Side-chain edits in a nanobody directed at an anti-sigma factor antagonist

The target was an anti-sigma factor antagonist from Planctomycetota, or possibly one domain of it: MVVLELSGDIDLHRSVDLRSSLLETLGEQPAVTVINMREVGFMDSSGLATLVEAMQLSRRYGGQLKLVGISRRVRSIFEISRLDKIFQIYDNEAEALSG

The starting nanobody, numbered sequentially rather than by an antibody scheme, was: QVKLEESGGGLVQAGRSLRLSCAASEHLSSLFLMGWFRQAPGKERESVAVIVGFINIISYADSVKGRFTISRDNAKKTLYLQMNSLKPEDTAVYYCAAIEDIRTLEYSWGQGTQVTVSS

Folding the sequences together gives this model.
């Protein structure tokens, strides 16, 4: 299990670094990757695309990618775009580990 | 604000097909989200099919999955809804909708086009 901590607004510039970190992490093919978003206040389309890419890469090697602690604003973005139906989203790491 | 204009509605027999079009005033690639919604009499408006534009992810309501197809033609600034195997319960006013800016999550709506499916 690997945990990545994100913070602040995830925009185009921040998404480049995030993508690099995710690709490095997923290259080790962890069985479970947890992305902690508790300190993330906003995410634009580039951040969303990065998370979708990571989820798809994880699924290709049989891993799971789990999101925890998403804010109400970020959750609204996922719900309106229907991405909440394809991501595993939990309130905290304890719930993510039990599901 | 993006302006949206639907067309292609009408009266059609159950089991047949209909194609809706939505002309947009802006390039479709500049929109965060675009899609089709419908509202039957006395019911709340519900999503039918949506595209998250930048990442090109499409979602369908369970009731239309396998029968309806959303697509777009960027050159014509047009969103389509192909509706196959129509049922009387598909009868509704169909709306084209878009969200331009992910920061506000505000929908722009077309005027709607009536689809009536007779048995």
């Amino acid at each position: 299990m690997v945990v990545l901590e994100l913070s602040g607004d995830i925009d185009l510039h921040r998404s480049v670094d995030l993508r690099s970190s995710l690709l490095e992490t997923l290259g080790e093919q962890p069985a479970v990757t947890v992305i902690n978003m508790r300190e993330v206040g906003f995410m634009d389309s580039s951040g969303l695309a990065t998370l979708v890419e990571a989820m798809q890469l994880s699924r290709r090697y049989g891993g799971q990618l789990k999101l925890v602690g998403i804010s109400r604003r970020v959750r609204s973005i996922f719900e309106i775009s229907r991405l909440d139906k394809i991501f595993q989203i939990y309130d905290n790491e304890a719930e993510a580990l039990s599901g | 604000q993006v302006k949206l204009e639907e067309s292609g509605g009408g009266l059609v027999q159950a089991g047949r097909s209909l194609r809706l079009s939505c002309a947009a005033s802006e390039h479709l690639s500049s929109l965060f989200l675009m899609g089709w919604f419908r509202q039957a009499p006395g019911k709340e408006r519900e999503s039918v099919a949506v595209i998250v534009g930048f990442i090109n992810i499409i979602s369908y309501a369970d009731s239309v999955k396998g029968r309806f197809t959303i697509s777009r033609d960027n050159a014509k600034k047009t969103l389509y809804l192909q509706m196959n195997s129509l049922k009387p319960e598909d009868t509704a006013v169909y709306y084209c909708a878009a969200i331009e800016d992910i920061r506000t999550l505000e929908y722009s709506w077309g005027q709607g086009t009536q689809v009536t499916v007779s048995s």

All structures, and all verdicts on whether an edit strengthened, weakened or maintained binding, were computed rather than measured.

The first step was R103Y in the binder's CDR3, where the arginine lay against target F42 and made a backbone hydrogen bond to target R73. The edit was predicted to be harmless, and the starting sequence remained the working design. Tyrosine kept both interactions, which suggested that neither needed the arginine's charge.

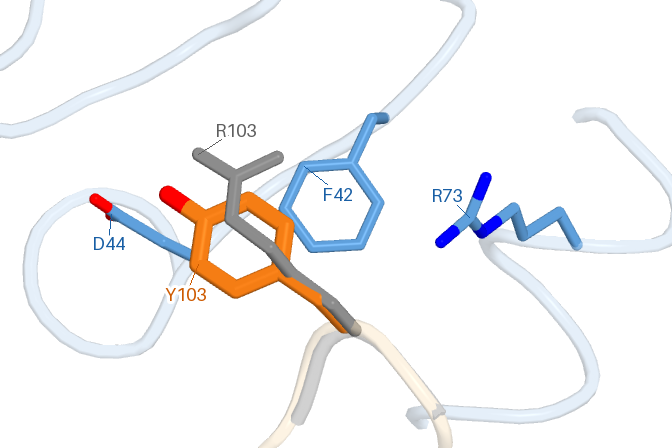
R103Y beside target F42, D44 and R73, with the old side chain in gray, the new one in orange and target residues in blue. Here and below, any dashes link polar atoms that lie close in one sampled model; the text goes by what most predictions agree on, which may be fewer bonds.

I57L/S59K altered CDR2, where I57 touched target V52 and L83, and S59 touched target R82. The pair was predicted to be harmful and was dropped. No reliable complex was obtained, and this step alone could not divide the blame between the reshaped aliphatic side chain and the added charge.

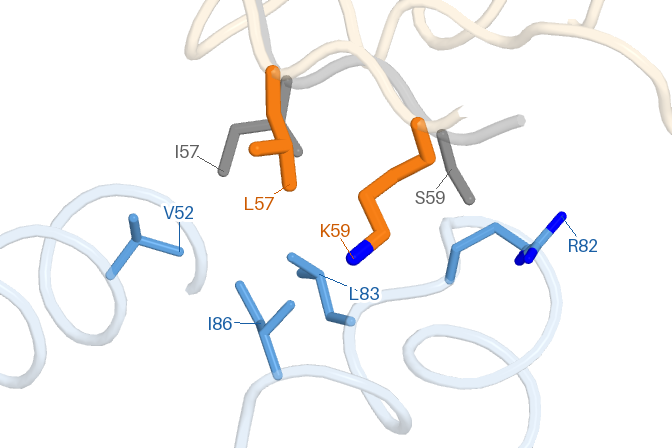
I57L/S59K with target V52, R82, L83 and I86.

S59K was then tested alone, again replacing the serine next to target R82. It too was inferior by the score, with an uncertain binding mode. Lysine was therefore enough to cause a loss, probably because it brought a positive charge toward the target's R82 and nearby K85.

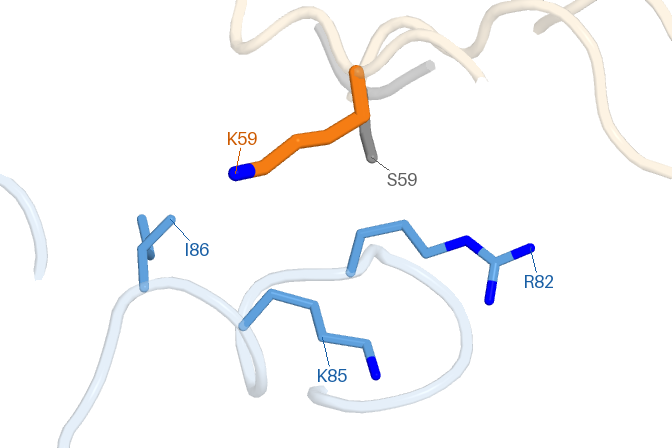
S59K with target R82, K85 and I86.

V52Q replaced the binder's own V52, a CDR2 residue resting on target S81. The edit was predicted to destabilize the complex and was not kept. The variant could not be placed with confidence, but a longer, polar side chain may have been hard to accommodate where a compact valine had fitted.

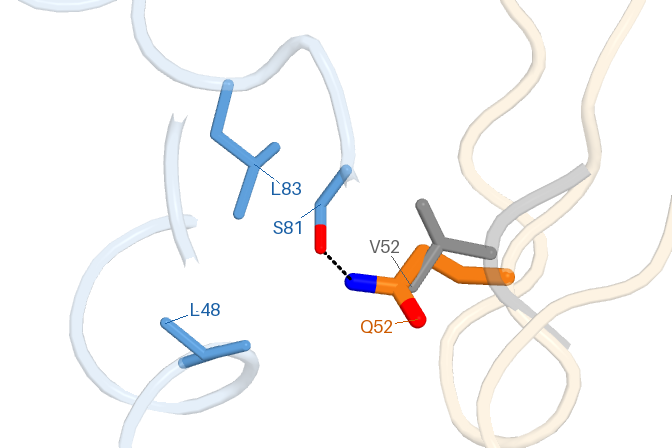
Binder V52Q with target L48, S81 and L83.

In CDR3, Y107G removed a ring that lay against target I80. The variant was inferior by the score and lacked a dependable pose. Glycine presumably left part of the isoleucine uncovered, and it may also have loosened the loop.

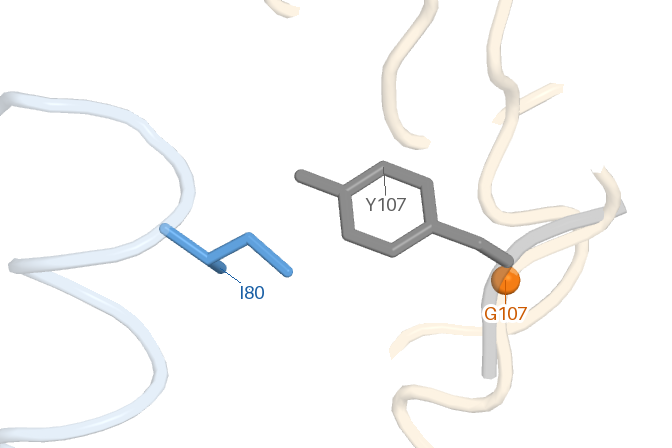
Y107G with target I80.

Binder I99, another CDR3 contact of target I80, was enlarged by I99W. This was predicted to be harmful, so isoleucine stayed. No trustworthy arrangement emerged; a plausible reading was that the indole was too bulky for the space beside I80.

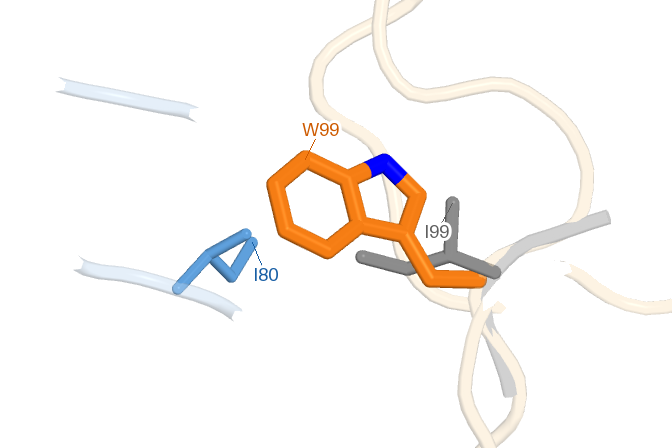
I99W, laid onto the earlier design's pose, with target I80.

S59D returned to the CDR2 serine that touched target R82. The edit was predicted to be helpful and entered the working design. Aspartate kept that contact and formed salt bridges with target R82 and K85, and engaging this basic pair more fully was the likely benefit. Elsewhere, binder F54 gained target L48, while binder L33 lost target S81 and binder I57 lost target V52 and L83.

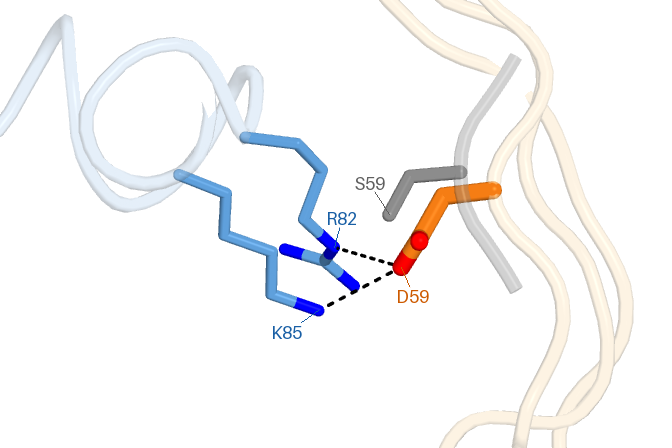
S59D with target R82 and K85.

The next step, I99G, deleted the side chain through which binder I99 met target I80. By the score it was far inferior to the working design, and its placement was unresolved. Since tryptophan had also fared poorly, the position appeared to need a hydrophobic side chain of intermediate size.

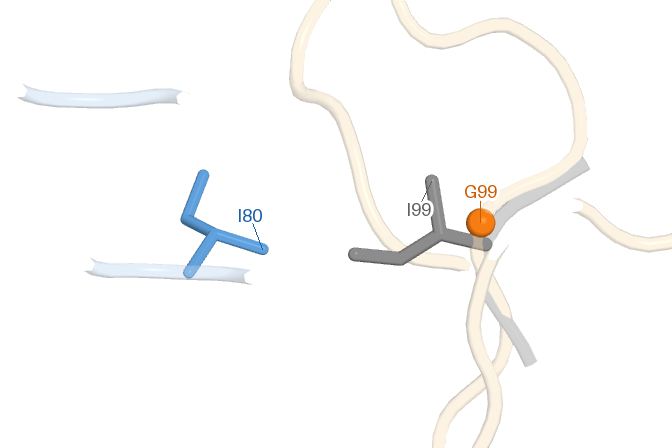
I99G with target I80.

F32L changed a CDR1 phenylalanine that contacted target L48 and S81. It was predicted to destabilize the complex severely and was discarded. No credible pose was found. Leucine, although also hydrophobic, may have failed to reproduce the ring's fit among these particular neighbors.

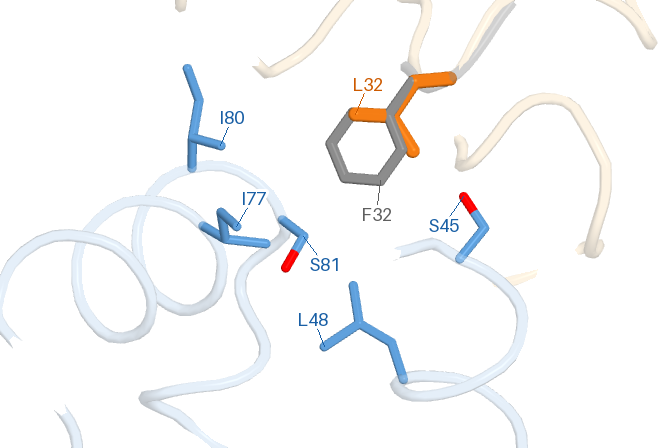
F32L, laid onto the earlier design's pose, with target S45, L48, I77, I80 and S81.

In CDR2, I55T shortened a residue that now touched target A49, V52 and L83. The edit was predicted to be harmless but offered no clear gain, and it was not adopted. Threonine retained only target V52, while binder I102 picked up target F42. Either the lost contacts contributed little or the new one compensated.

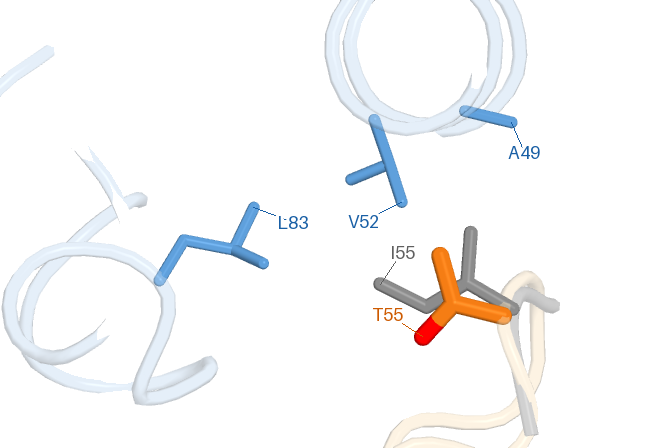
I55T with target A49, V52 and L83.

L33D/L105V combined an edit in CDR1, where L33 touched target I80, with one in CDR3, where L105 lay across target S76, I77 and I80. The pair was predicted to be very harmful and was rejected. With no reliable structure, the cause stayed open: a carboxylate near I80, reduced coverage of the helix by valine, or both.

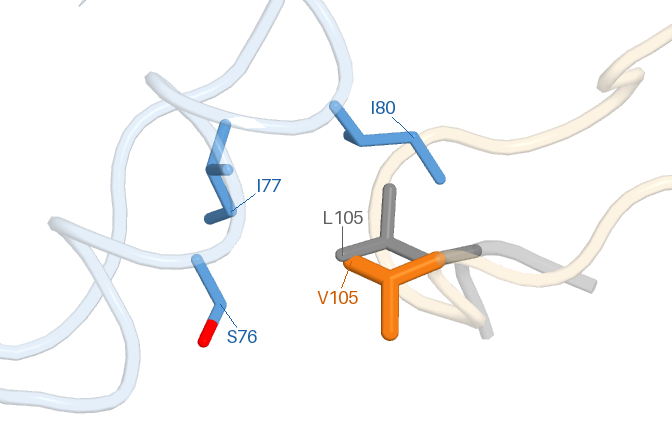
The L105V edit of this pair, with target S76, I77 and I80.

D59Y exchanged the binder aspartate that formed salt bridges with target R82 and K85. The variant was about level by the score, and D59 was retained. Tyrosine lay against both basic residues; binder L33 regained target S81, binder I57 regained target V52, and binder I55 lost target L83. A negative charge was thus apparently dispensable, perhaps because an aromatic ring can also pair well with arginine and lysine.

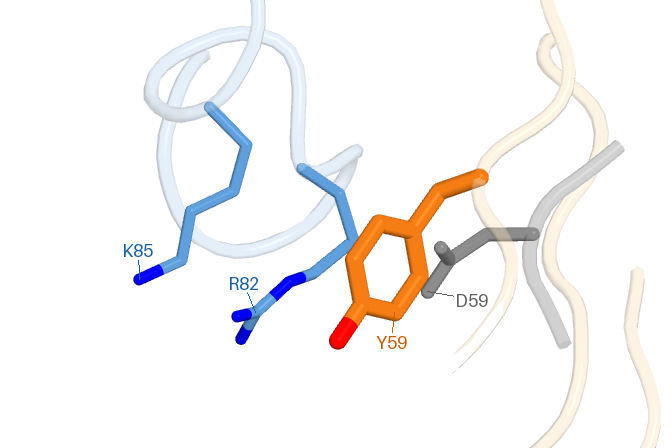
D59Y with target R82 and K85.

F32Y/V52L/L105F enlarged a residue in each CDR. Binder F32 had touched target L48 and S81, binder V52 had touched S81, and binder L105 had covered S76, I77 and I80. A large destabilization was predicted, and the edits were abandoned. The model gave no convincing pose. Crowding was a reasonable suspicion, but it could not be assigned to any one edit.

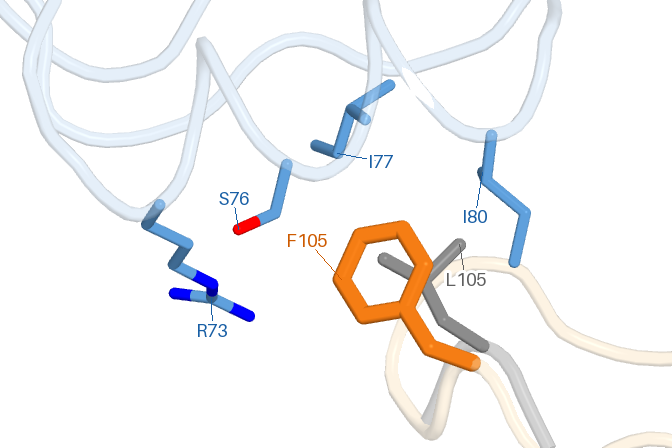
The L105F edit of this set, laid onto the earlier design's pose, with target R73, S76, I77 and I80.

Y107L replaced the CDR3 tyrosine, which by now only grazed target I80. The result was far inferior by the score, without a well-defined complex, and was set aside. So faint a contact did not explain the loss. As glycine had also done badly, the tyrosine may have supported the shape of the loop.

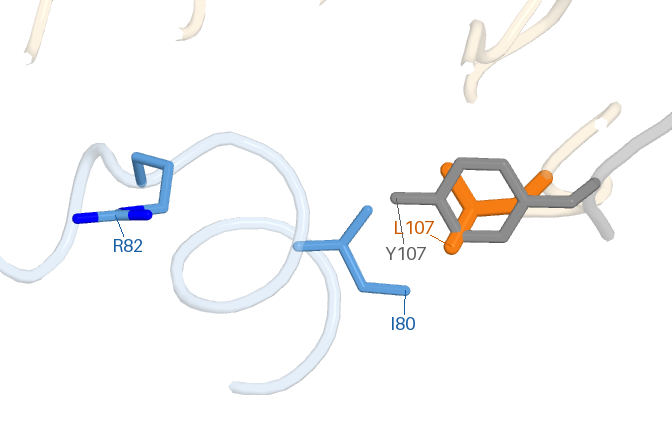
Y107L with target I80 and R82.

I102P put proline into CDR3 in place of an isoleucine touching target D44 and I77. It was predicted to be harmless, though not enough of an advance to be carried forward. Proline gave up both partners and met target F42 instead, suggesting that this part of the loop could settle on the target in more than one way.

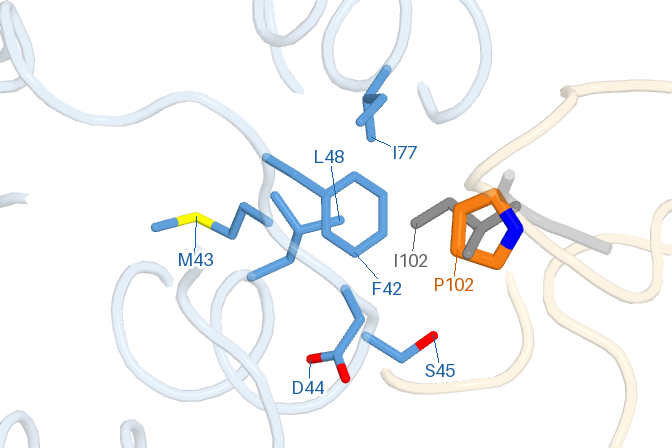
I102P with target F42, M43, D44, S45, L48 and I77.

F54D/I57F changed CDR2, where F54 covered target S45, L48 and A49, and I57 made only glancing contact with target L83 and I86. The pair was predicted to stabilize the complex greatly and became part of the working design. D54 touched only S45, whereas F57 lay against R82, L83 and I86. Binder I55 traded target L83 for L48, and binder L33 gained target S81. The larger ring at 57 plausibly filled a poorly used hydrophobic patch, although neither edit was tested alone.

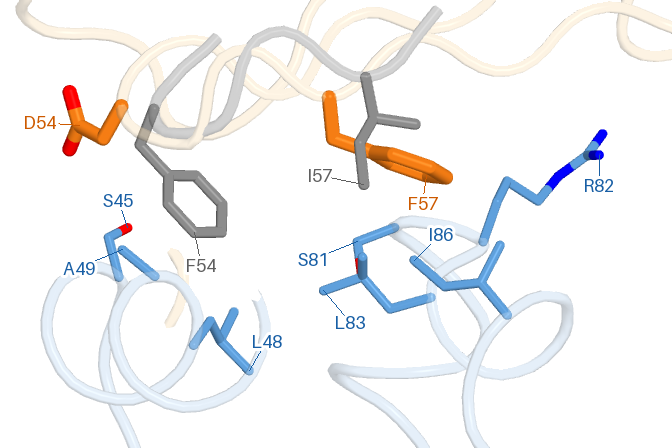
F54D/I57F with target S45, L48, A49, S81, R82, L83 and I86.

I55Y followed, at a CDR2 isoleucine now in contact with target L48, A49 and V52. This edit was predicted to be strongly harmful and was not retained. The pose became uncertain, possibly because tyrosine could not fit with the surrounding binder residues as they stood.

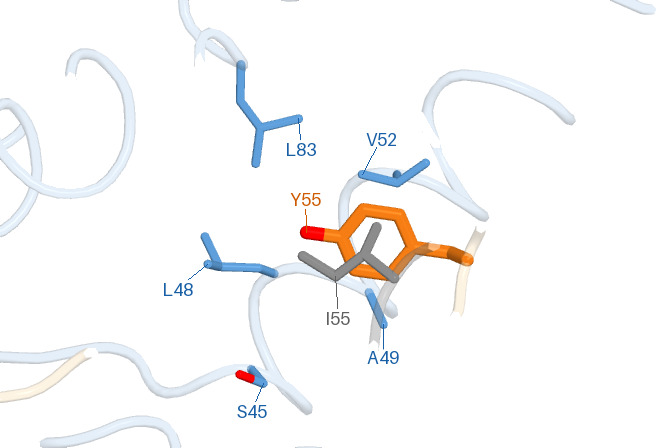
I55Y with target S45, L48, A49, V52 and L83.

F32D/D54F/I55Y paired the same substitution with a CDR1 edit and a return to phenylalanine at 54. Beforehand, binder F32 touched target L48, D54 touched target S45, and I55 touched target L48, A49 and V52. The combination was superior by the score, and all three edits were carried forward. D32 hydrogen-bonded to target S45, and F54 covered S45, L48, A49 and S81. Y55 lay against target V52, L83 and I86 and hydrogen-bonded to the backbone of S81 and R82.

The surrounding contacts shifted as well. Binder I102 exchanged target D44 for I80 and S81, and binder R103 gained target M43, while binder L33 lost target S81 and binder F57 lost target L83. The edits seemed interdependent: removing the ring at 32 may have let F54 occupy the L48 surface, with Y55 turning toward L83. No single edit could be credited.

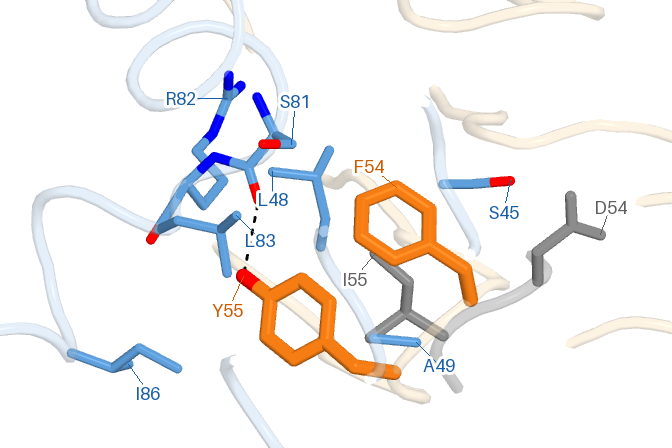
The D54F and I55Y edits of this set, with target S45, L48, A49, S81, R82, L83 and I86.

R103Y was then revisited in CDR3, where the arginine now touched target M43 and D44. This time it was predicted to be helpful, and it joined the working design. Tyrosine contacted target F42 and D44. Its ring may have suited F42 better in the rearranged interface, although the contacts did not fully explain why an edit that had been neutral now helped.

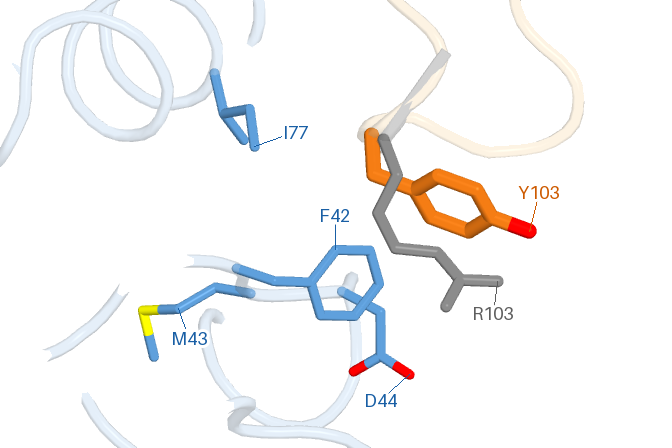
R103Y with target F42, M43, D44 and I77.

This design was the best overall and was far superior to the start by the score, with a confidently predicted interface. It carried F32D/I55Y/I57F/S59D/R103Y, position 54 having reverted, and its sequence was: QVKLEESGGGLVQAGRSLRLSCAASEHLSSLDLMGWFRQAPGKERESVAVIVGFYNFIDYADSVKGRFTISRDNAKKTLYLQMNSLKPEDTAVYYCAAIEDIYTLEYSWGQGTQVTVSS

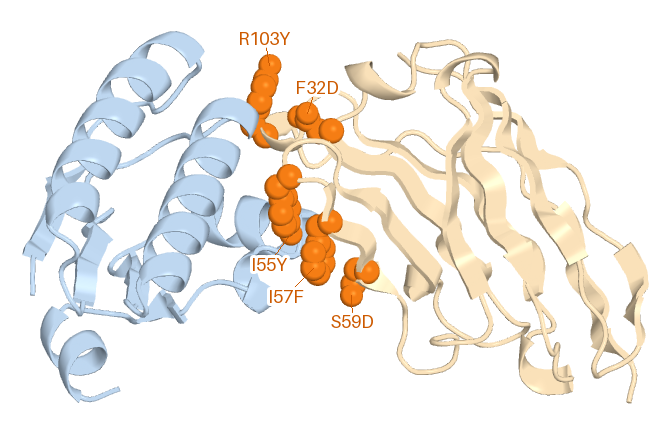
The whole final complex, with the target in pale blue, the binder in pale orange and side chains that differ from the start as orange spheres.

Taken together, the predictions favored hydrophobic coverage of the target's helices, with polar contacts alongside. Around target I77 and I80, they favored medium aliphatic side chains at binder 99 and 105 and tyrosine at 107, though the evidence for L105 came only from combined edits. Binder 102 accepted isoleucine or proline. The surface formed by target L48, A49, V52, L83 and I86 was best served by F54 and Y55, accompanied by D32 at target S45, F57 at R82 and the binder's compact V52 at S81. The basic pair R82 and K85 suited aspartate or tyrosine at binder 59, with framework S47 also hydrogen-bonding to R82. The target loop bearing F42 and D44 favored tyrosine at binder 103 once the other edits were in place.

The predictions disfavored lysine at binder 59, glutamine at 52, glycine or tryptophan at 99, and glycine or leucine at 107. They also disfavored F32L and I55Y as lone edits, so positions 32, 54 and 55 were best treated as a group.